# A nanobody against a DJ-1/PfpI family protein

The surface covered by this nanobody combined one face of a helix, neighbouring strands and a loop. It belonged to a DJ-1/PfpI family protein from Pseudomonadota, of which the sequence used may represent a single domain.

Target sequence: MSPPRPHQVVAIAYDRLCTFEFGCVTELFALERPELGVDWYRFAVCAIEPGPLRAAGGITVSAPHKLAMLDRADTIIIPGWRDPDELPPAALLKKLRAAYARGARLCSIC

Starting nanobody: QVQLQESGGGLVQAGGSLRLSCAASGRTDSINSMGWFRKAPGKEREFVAAIIFAIEMLYYADSVKGRFAFSRDNAKNTVYLQMNSLKPEDTAVYYCVAAKKFSLLVVLAAIYDYWGQGTQVTVSS

Structure prediction before any mutation:
């Protein structure tokens, strides 16, 4: 019998990244907090698009995981969005729809 | 432009049910979310329920979860709010709302571009 898996939190990274909102997510979820004595979730970042992802200040970022990581997520965090007039890419919307259908939580920060 | 037409409001006793309808017309292919807000006398406008079409996500305010059910009829560009187990606290004008843009922040009134005229729901004790 396999042990229960930890709650998987996945944040997305995208081209023209909202760097402040993304930083808030990583400050909350990615920093190790051994003084709190908590270990009931895992945190990962996935890129929703290929290639280097542009962010504020002329930097680029990359993420360790690809869009398929969302299939494993119990919570998905969308840290802002690059353009409120732009519908997210169809591949991302498909993953979000599937995640919602299986009971994952979808969260956003703006 | 999008126009929203609400119907189905009325007077009902506590514990009763009503079904609200909202028909959308005009450039409805541009709509990404629809939902319901309500305004009671002496209270601020509050979120009730919404659907995000692109991901088929339904979201309900905690105060109505389990009692209200949101549904849609794509062929008619119509959404419904089935309101069961109504309480006097549900008394309000109910507004149909629609947004052009994708957003998970469906509880925020500011994301909605179009608002219906409102339909009165009165729940007597």
């Amino acid at each position: 019998m396999s042990p229960p898996r930890p709650h998987q939190v996945v944040a997305i990274a995208y081209d023209r990244l909202c760097t402040f909102e993304f930083g808030c997510v990583t400050e909350l979820f990615a920093l190790e907090r051994p003084e709190l004595g908590v270990d009931w979730y895992r945190f990962a970042v996935c890129a929703i698009e290929p290639g280097p992802l542009r962010a504020a200040g002329g930097i680029t970022v990359s993420a360790p995981h690809k869009l398929a990581m969302l299939d494993r997520a119990d919570t998905i965090i969308i840290p802002g969005w690059r353009d409120p007039d732009e519908l997210p890419p169809a591949a991302l919307l498909k993953k979000l729809r599937a995640a919602y259908a299986r009971g994952a939580r979808l969260c956003s920060i703006c | 432009q999008v126009q929203l037409q609400e119907s189905g409001g009325g007077l009902v006793q506590a514990g009763g049910s009503l079904r609200l309808s909202c028909a959308a017309s005009g450039r409805t292919d541009s709509i990404n979310s629809m939902g319901w807000f309500r305004k009671a006398p002496g209270k601020e406008r509050e979120f009730v329920a919404a659907i995000i079409f692109a991901i088929e996500m339904l979201y309900y305010a905690d105060s109505v979860k389990g009692r209200f059910a949101f549904s849609r009829d794509n062929a008619k560009n119509t959404v419904y709010l089935q309101m069961n187990s109504l309480k006097p606290e549900d008394t309000a004008v109910y507004y149909c709302v629609a947004a052009k843009k994708f957003s998970l922040l469906v509880v925020l009134a500011a994301i909605y571009d179009y608002w219906g005229q409102g339909t009165q729901v009165t729940v007597s004790s």

All structures and outcomes were computed, so statements about binding describe the quality of a predicted interface and rest on no experiment. Residues are numbered sequentially along each chain, without an antibody numbering scheme. Each design was made from, and compared with, the best one so far, called the baseline.

## CDR2 beside the target's Y100

The substitution M57P, in the binder's CDR2, was predicted to diminish binding sharply. Methionine had rested against the target's Y100, whereas the proline variant could not be placed on the target with confidence. Proline lacks methionine's reach and also restricts the backbone, and either property may have mattered.

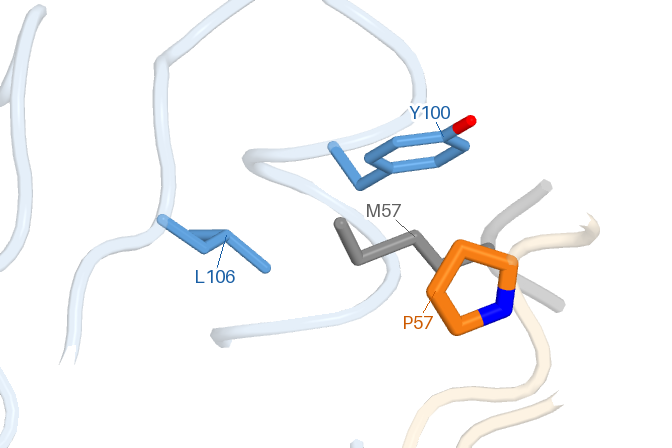
M57P near the target's Y100 and L106, with the old side chain in gray, the new one in orange and target residues in blue. Throughout, dashed lines are the polar contacts of just the one model drawn; the description keeps to bonds found in a majority of the models.

## CDR3 on the strands

With L104S in CDR3, the modelled interface deteriorated severely. The binder's leucine had lain across the target's I78, L106, C107 and S108, and no reliable binding arrangement emerged with serine. A small hydroxyl-bearing side chain would probably leave this largely nonpolar patch uncovered.

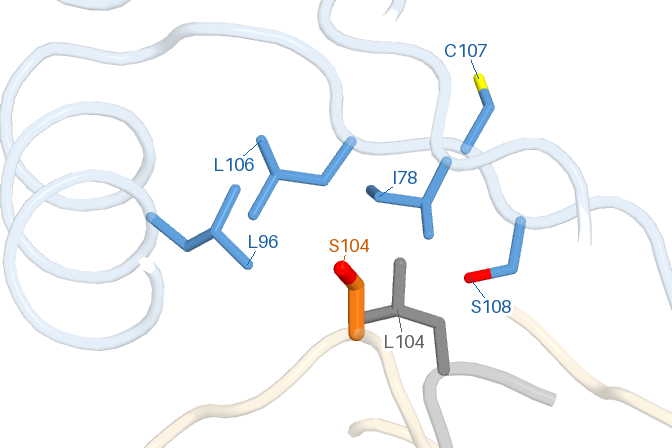
L104S beside the target's I78, L96, L106, C107 and S108.

L104R+L105Q was also predicted to diminish binding greatly. The binder's L105 had extended the footprint of L104 over the target's S108 and C110, and with both leucines replaced the nanobody's position became uncertain. Burying a charge and an amide here is likely to be costly, although this design could not separate their effects.

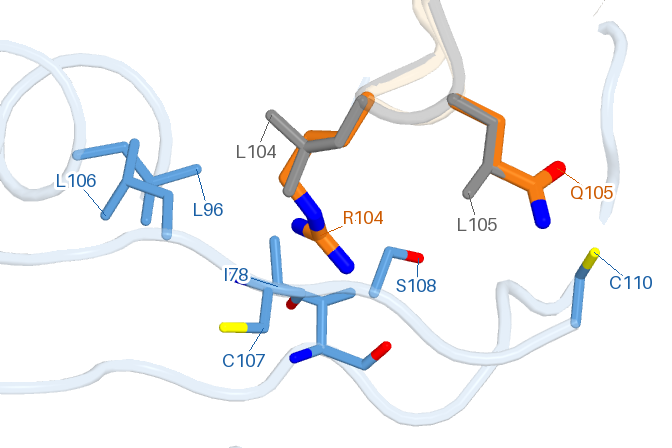
L104R+L105Q laid onto the earlier design's pose, near the target's I78, L106, S108 and C110.

## The helix and the adjoining loop

The modelled interface deteriorated sharply with I55E in CDR2. Isoleucine had nestled among L93, L96 and R97 on the target helix, and the glutamate variant gave no dependable complex. Glutamate can pair with arginine, but any attraction to R97 apparently failed to repay the cost of placing a charge beside the leucines.

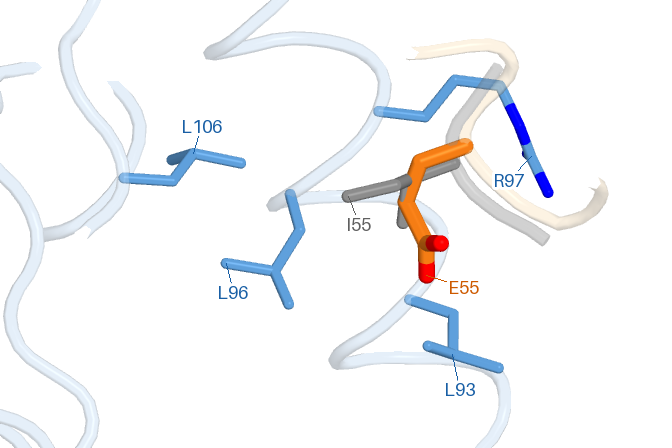
I55E overlaid on the earlier pose, with the target's L93, L96, R97 and L106.

F102W, in CDR3, was predicted to boost binding greatly. Phenylalanine had contacted the target's L87, P88 and L93. Tryptophan kept P88 and L93, reached W81 in place of L87, and formed a hydrogen bond from its own backbone to that of the target's P84. The larger ring plausibly filled the space between loop and helix better, settling the main chain where it could make that bond. This design replaced the starting nanobody as the baseline.

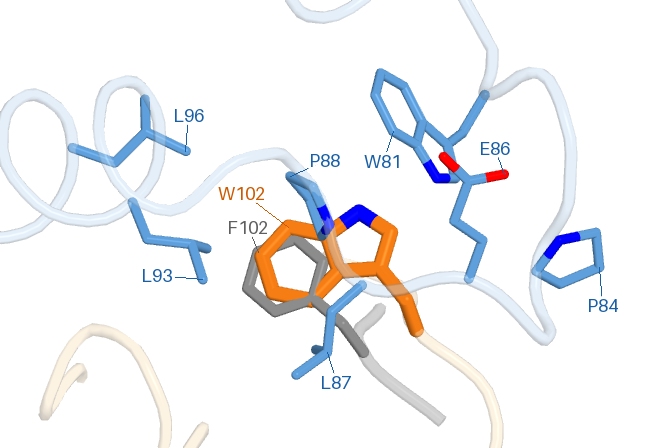
F102W among the target's W81, P84, L87, P88 and L93.

On the new baseline, I55P caused the modelled interface to deteriorate severely. The isoleucine's fit against the target's L93, L96 and R97 gave way to an unresolved placement. Proline is largely nonpolar, so the result suggested that this position also depended on side-chain shape or backbone conformation.

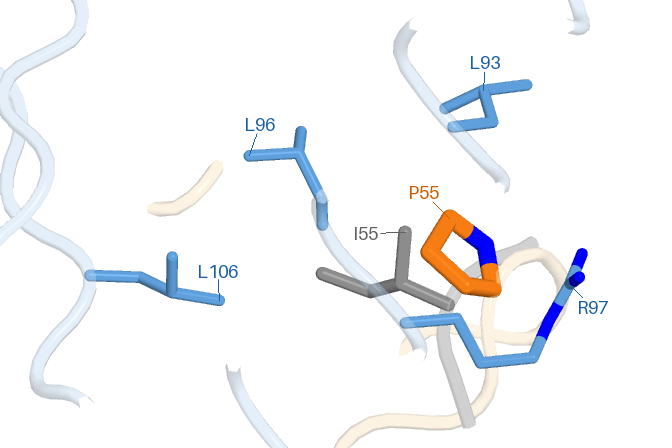
I55P superimposed on the earlier pose, facing the target's L93, L96 and R97.

## Where helix and strands meet

M57V was predicted to diminish binding. In the baseline, the binder's methionine touched both Y100 on the target helix and L106 on the adjacent strand, while valine retained only Y100. The shorter, branched side chain preserved the hydrophobic character but seemed unable to span the two elements.

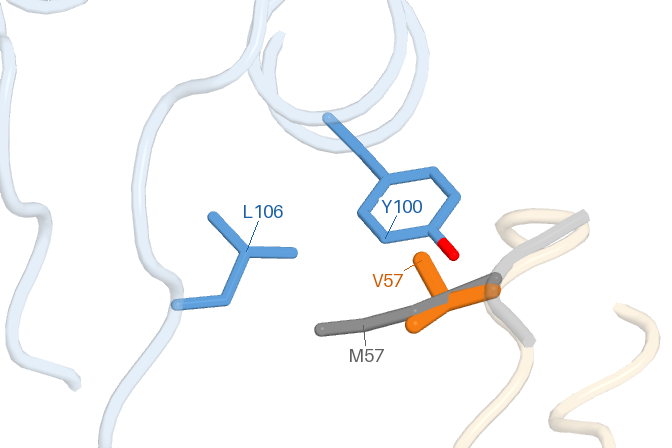
M57V with the target's Y100 and L106.

The pair L58I+L104S brought a large deterioration in the modelled interface. The binder's L58 had made a backbone hydrogen bond to the target's Y100, and L104 had covered I78, L106 and S108; the variant had no trustworthy orientation. Because L104S alone had been very damaging, it could account for this result, leaving the effect of L58I unknown.

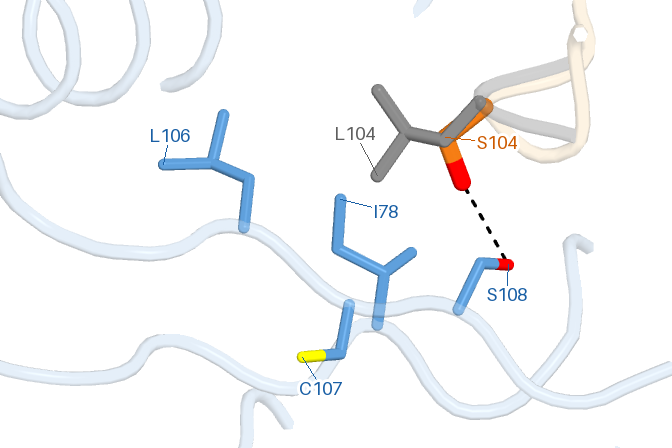
The L104S substitution of this pair, beside the target's I78, L106, C107 and S108.

## CDR1 at the loop and CDR2 on the helix

N32G, in CDR1, was predicted to diminish binding. Asparagine had only grazed the target's L87, and glycine made no consistent contact. So marginal an interaction hardly explains the outcome, although the added flexibility of glycine may have unsettled CDR1.

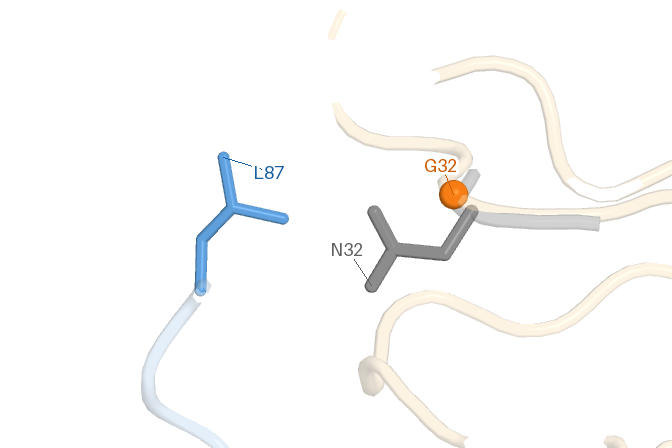
N32G next to the target's L87.

When I55N was introduced, the modelled interface deteriorated greatly. The packing against the target's L93, L96 and R97 was replaced by no convincing alternative. Asparagine is fairly close to isoleucine in size, which pointed to its polar amide as a poor partner for the helix leucines.

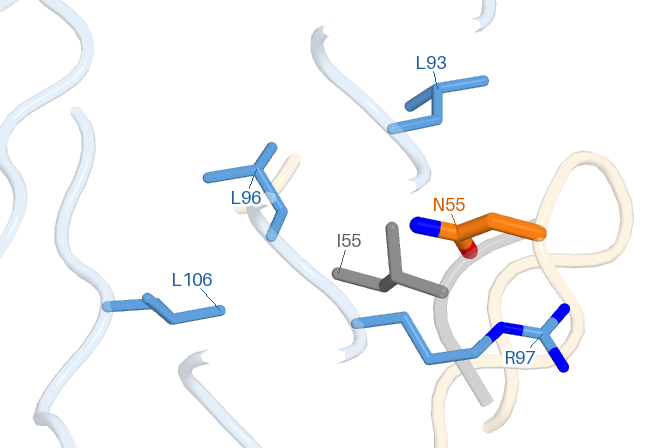
I55N against the target's L93, L96, R97 and L106.

N32D+I55N was likewise predicted to diminish binding sharply. The original binder residues had brushed the target's L87 and sat on its helix, respectively, but the variant could not be positioned reliably. I55N had already done comparable harm alone, so little could be learned about aspartate at position 32.

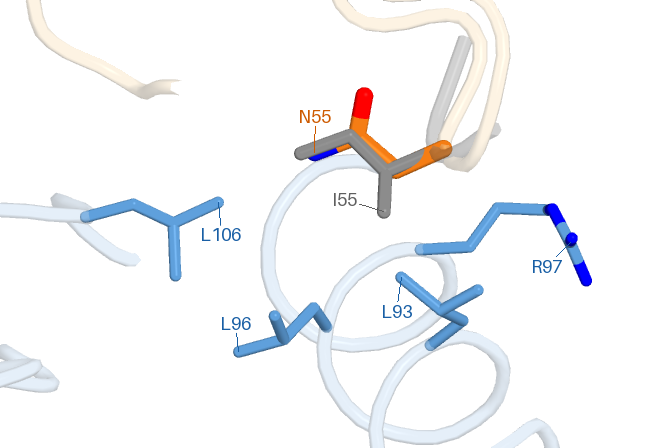
I55N from the paired variant, laid onto the earlier pose near the target's L93, L96 and R97.

A severe deterioration of the modelled interface followed I55S. Without the isoleucine lying against the target's L93, L96 and R97, the geometry of the complex was again doubtful. Serine is too small for crowding to be a likely cause, so lost nonpolar contact was the simpler explanation.

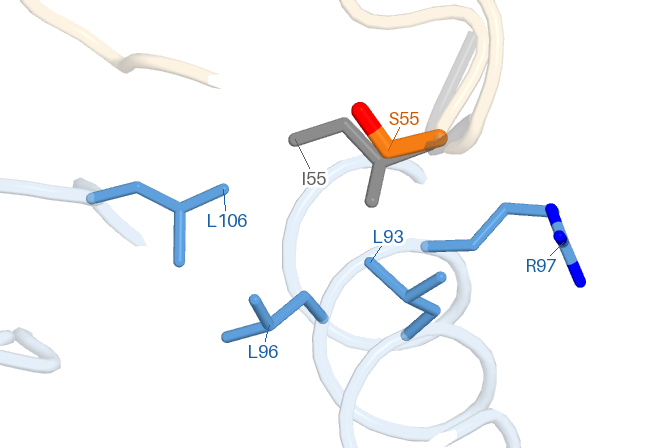
I55S overlaid on the earlier pose, alongside the target's L93, L96, R97 and L106.

N32R was predicted to boost binding. Where asparagine had scarcely reached the target's L87, arginine packed against it, although the binder's W102 lost its contact with the target's L93. Arginine carries its charge at the end of a hydrocarbon stem, which may have covered the leucine while the tip stayed in water. N32R joined F102W in the baseline.

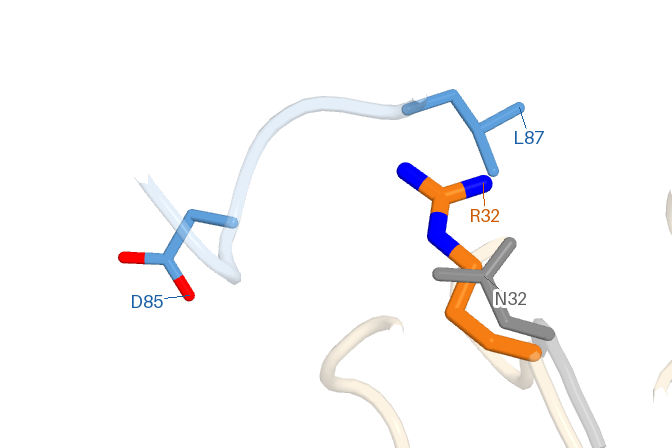
N32R near the target's D85 and L87.

With I55Q, the modelled interface deteriorated sharply. Isoleucine had still occupied the target's L93, L96 and R97 patch, and glutamine yielded no credible placement. Being longer than asparagine evidently did not help, consistent with a site ill suited to burying an amide.

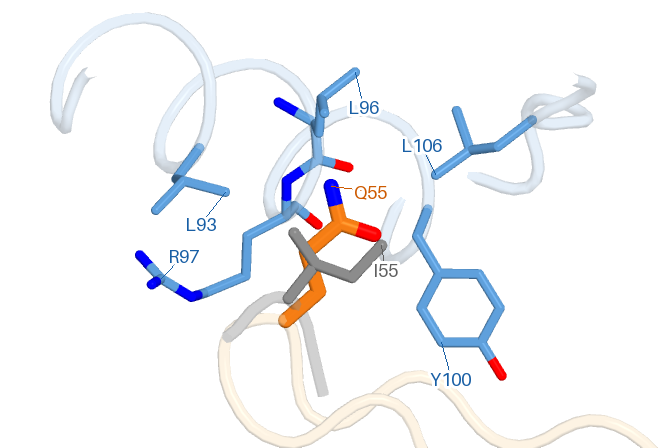
I55Q set onto the earlier pose, with the target's L93, L96, R97 and Y100.

## The nonpolar centre and its rim

E56D+L104V was predicted to diminish binding. At binder position 56, either acid made only glancing contact with the target's R97 and Y100. Valine at 104 kept the target's S108 but lost I78, L106 and C107. Meanwhile the binder's W102, which touched the target's L87 in this baseline, exchanged it for L93. Reduced coverage of the strands was the likelier cause, though neither substitution was tested alone.

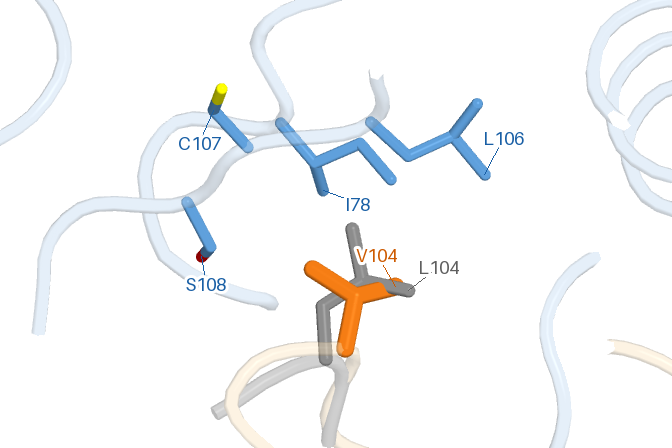
The L104V substitution of this pair, with the target's I78, L106, C107 and S108.

The modelled interface improved with S30R+A99L, in the binder's CDR1 and CDR3. Serine had made no persistent contact, whereas R30 formed a hydrogen bond to the backbone of the target's D85, a reach plausibly afforded by its length. Binder position 99 had no steady contact with the target before or after, and W102 shifted from the target's L87 to L93. The new bond may have helped, but L99 could also have acted by shaping CDR3. Both substitutions were carried into the baseline.

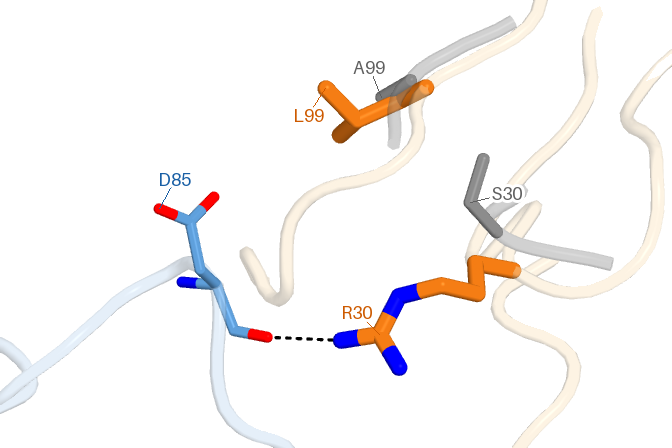
S30R+A99L shown with the target's D85.

L104R was predicted to diminish binding greatly. Leucine had continued to cover the target's I78, L106, C107 and S108, and arginine left the nanobody without a well-defined position. This showed that the substitution was harmful in the model even without L105Q. The strand patch probably offered a charged tip less access to water than the loop did.

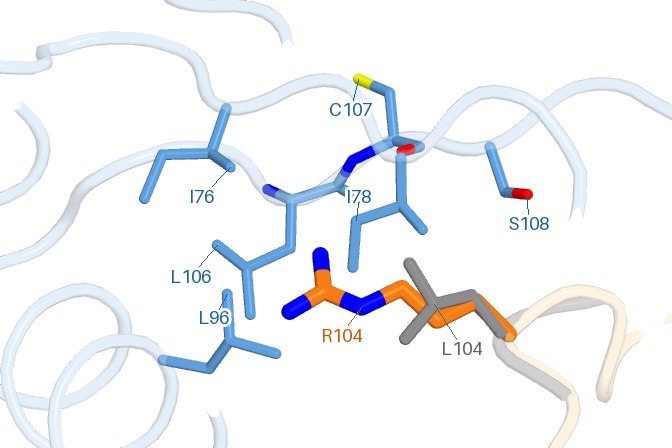
L104R laid onto the earlier pose, near the target's I76, I78, L106, C107 and S108.

I55R made the modelled interface deteriorate severely. The isoleucine's contacts with the target's L93, L96 and R97 had no reliable counterpart in the variant. Repulsion from R97 might have contributed, but acidic and neutral replacements had fared as badly, so the loss of a well-fitting hydrophobic side chain was the more general explanation.

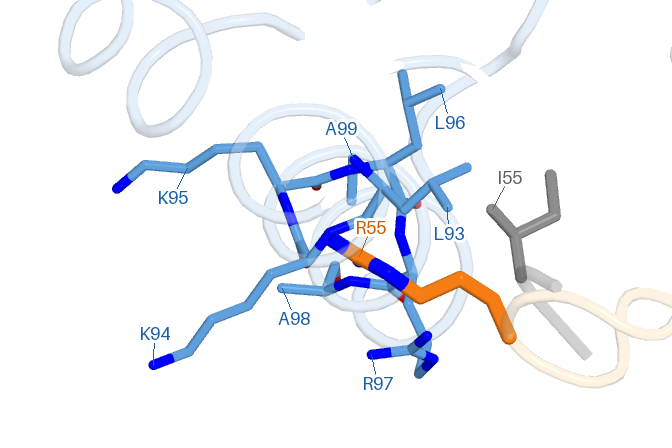
I55R superimposed on the earlier pose, along the target helix that carries L93, L96 and R97.

L58M+K101G was predicted to diminish binding. Methionine at binder position 58 preserved the backbone hydrogen bond to the target's Y100. In CDR3, K101 had leaned on the target's P84 and formed a salt bridge with D85, whereas glycine merely skimmed P84. The bond from the binder's R30 to the D85 backbone also disappeared. These losses implicated K101G, although a contribution from L58M could not be excluded.

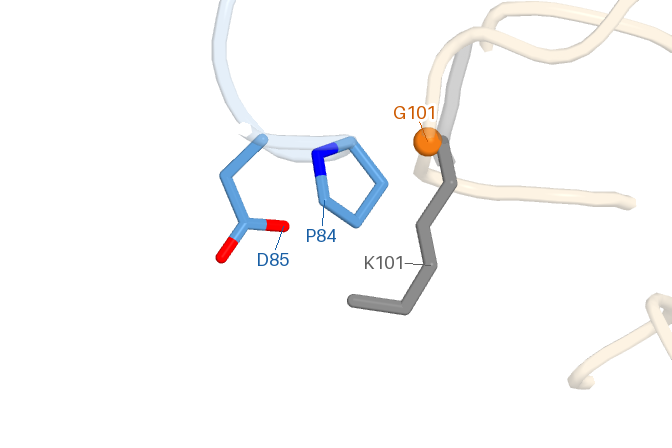
The K101G substitution of this pair, beside the target's P84 and D85.

## The interface as a whole

The best design was S30R+N32R+A99L+F102W. Its modelled interface was greatly improved over that of the starting nanobody and was predicted with confidence.

Final nanobody: QVQLQESGGGLVQAGGSLRLSCAASGRTDRIRSMGWFRKAPGKEREFVAAIIFAIEMLYYADSVKGRFAFSRDNAKNTVYLQMNSLKPEDTAVYYCVALKKWSLLVVLAAIYDYWGQGTQVTVSS

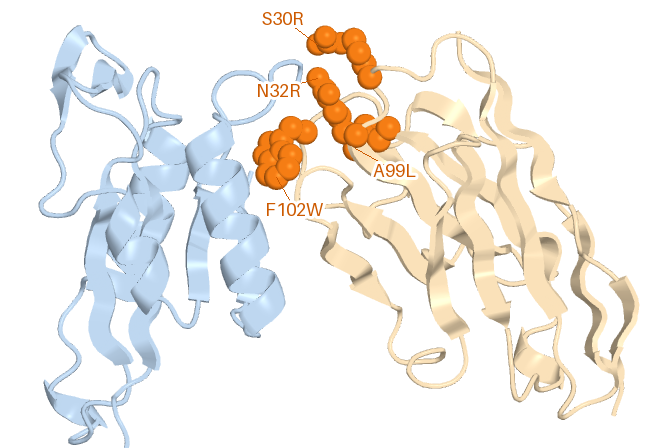
The whole final complex, with the target in pale blue, the binder in pale orange and side chains that differ from the start as orange spheres.

The predictions favored a hydrophobic centre built on binder positions 55, 102 and 104. Isoleucine at 55 suited the target's L93, L96 and R97, and leucine at 104 covered its I78, L106, C107 and S108. Tryptophan at 102, which gave the largest predicted gain, lay against the target's W81, P88, L93 and L96, with a backbone bond to P84. A long nonpolar side chain, the binder's M57, linked the target's Y100 and L106, while the binder's A54 and L58 supplied backbone hydrogen bonds to the helix.

Along the target loop, the predictions favored long, basic binder side chains: R32 against L87 and, on the less direct evidence of paired substitutions, R30 and K101 at D85. They argued against polar or charged residues at binder positions 55 and 104, against proline at 55 or 57, and against shortening side chains that reached the strands or the loop.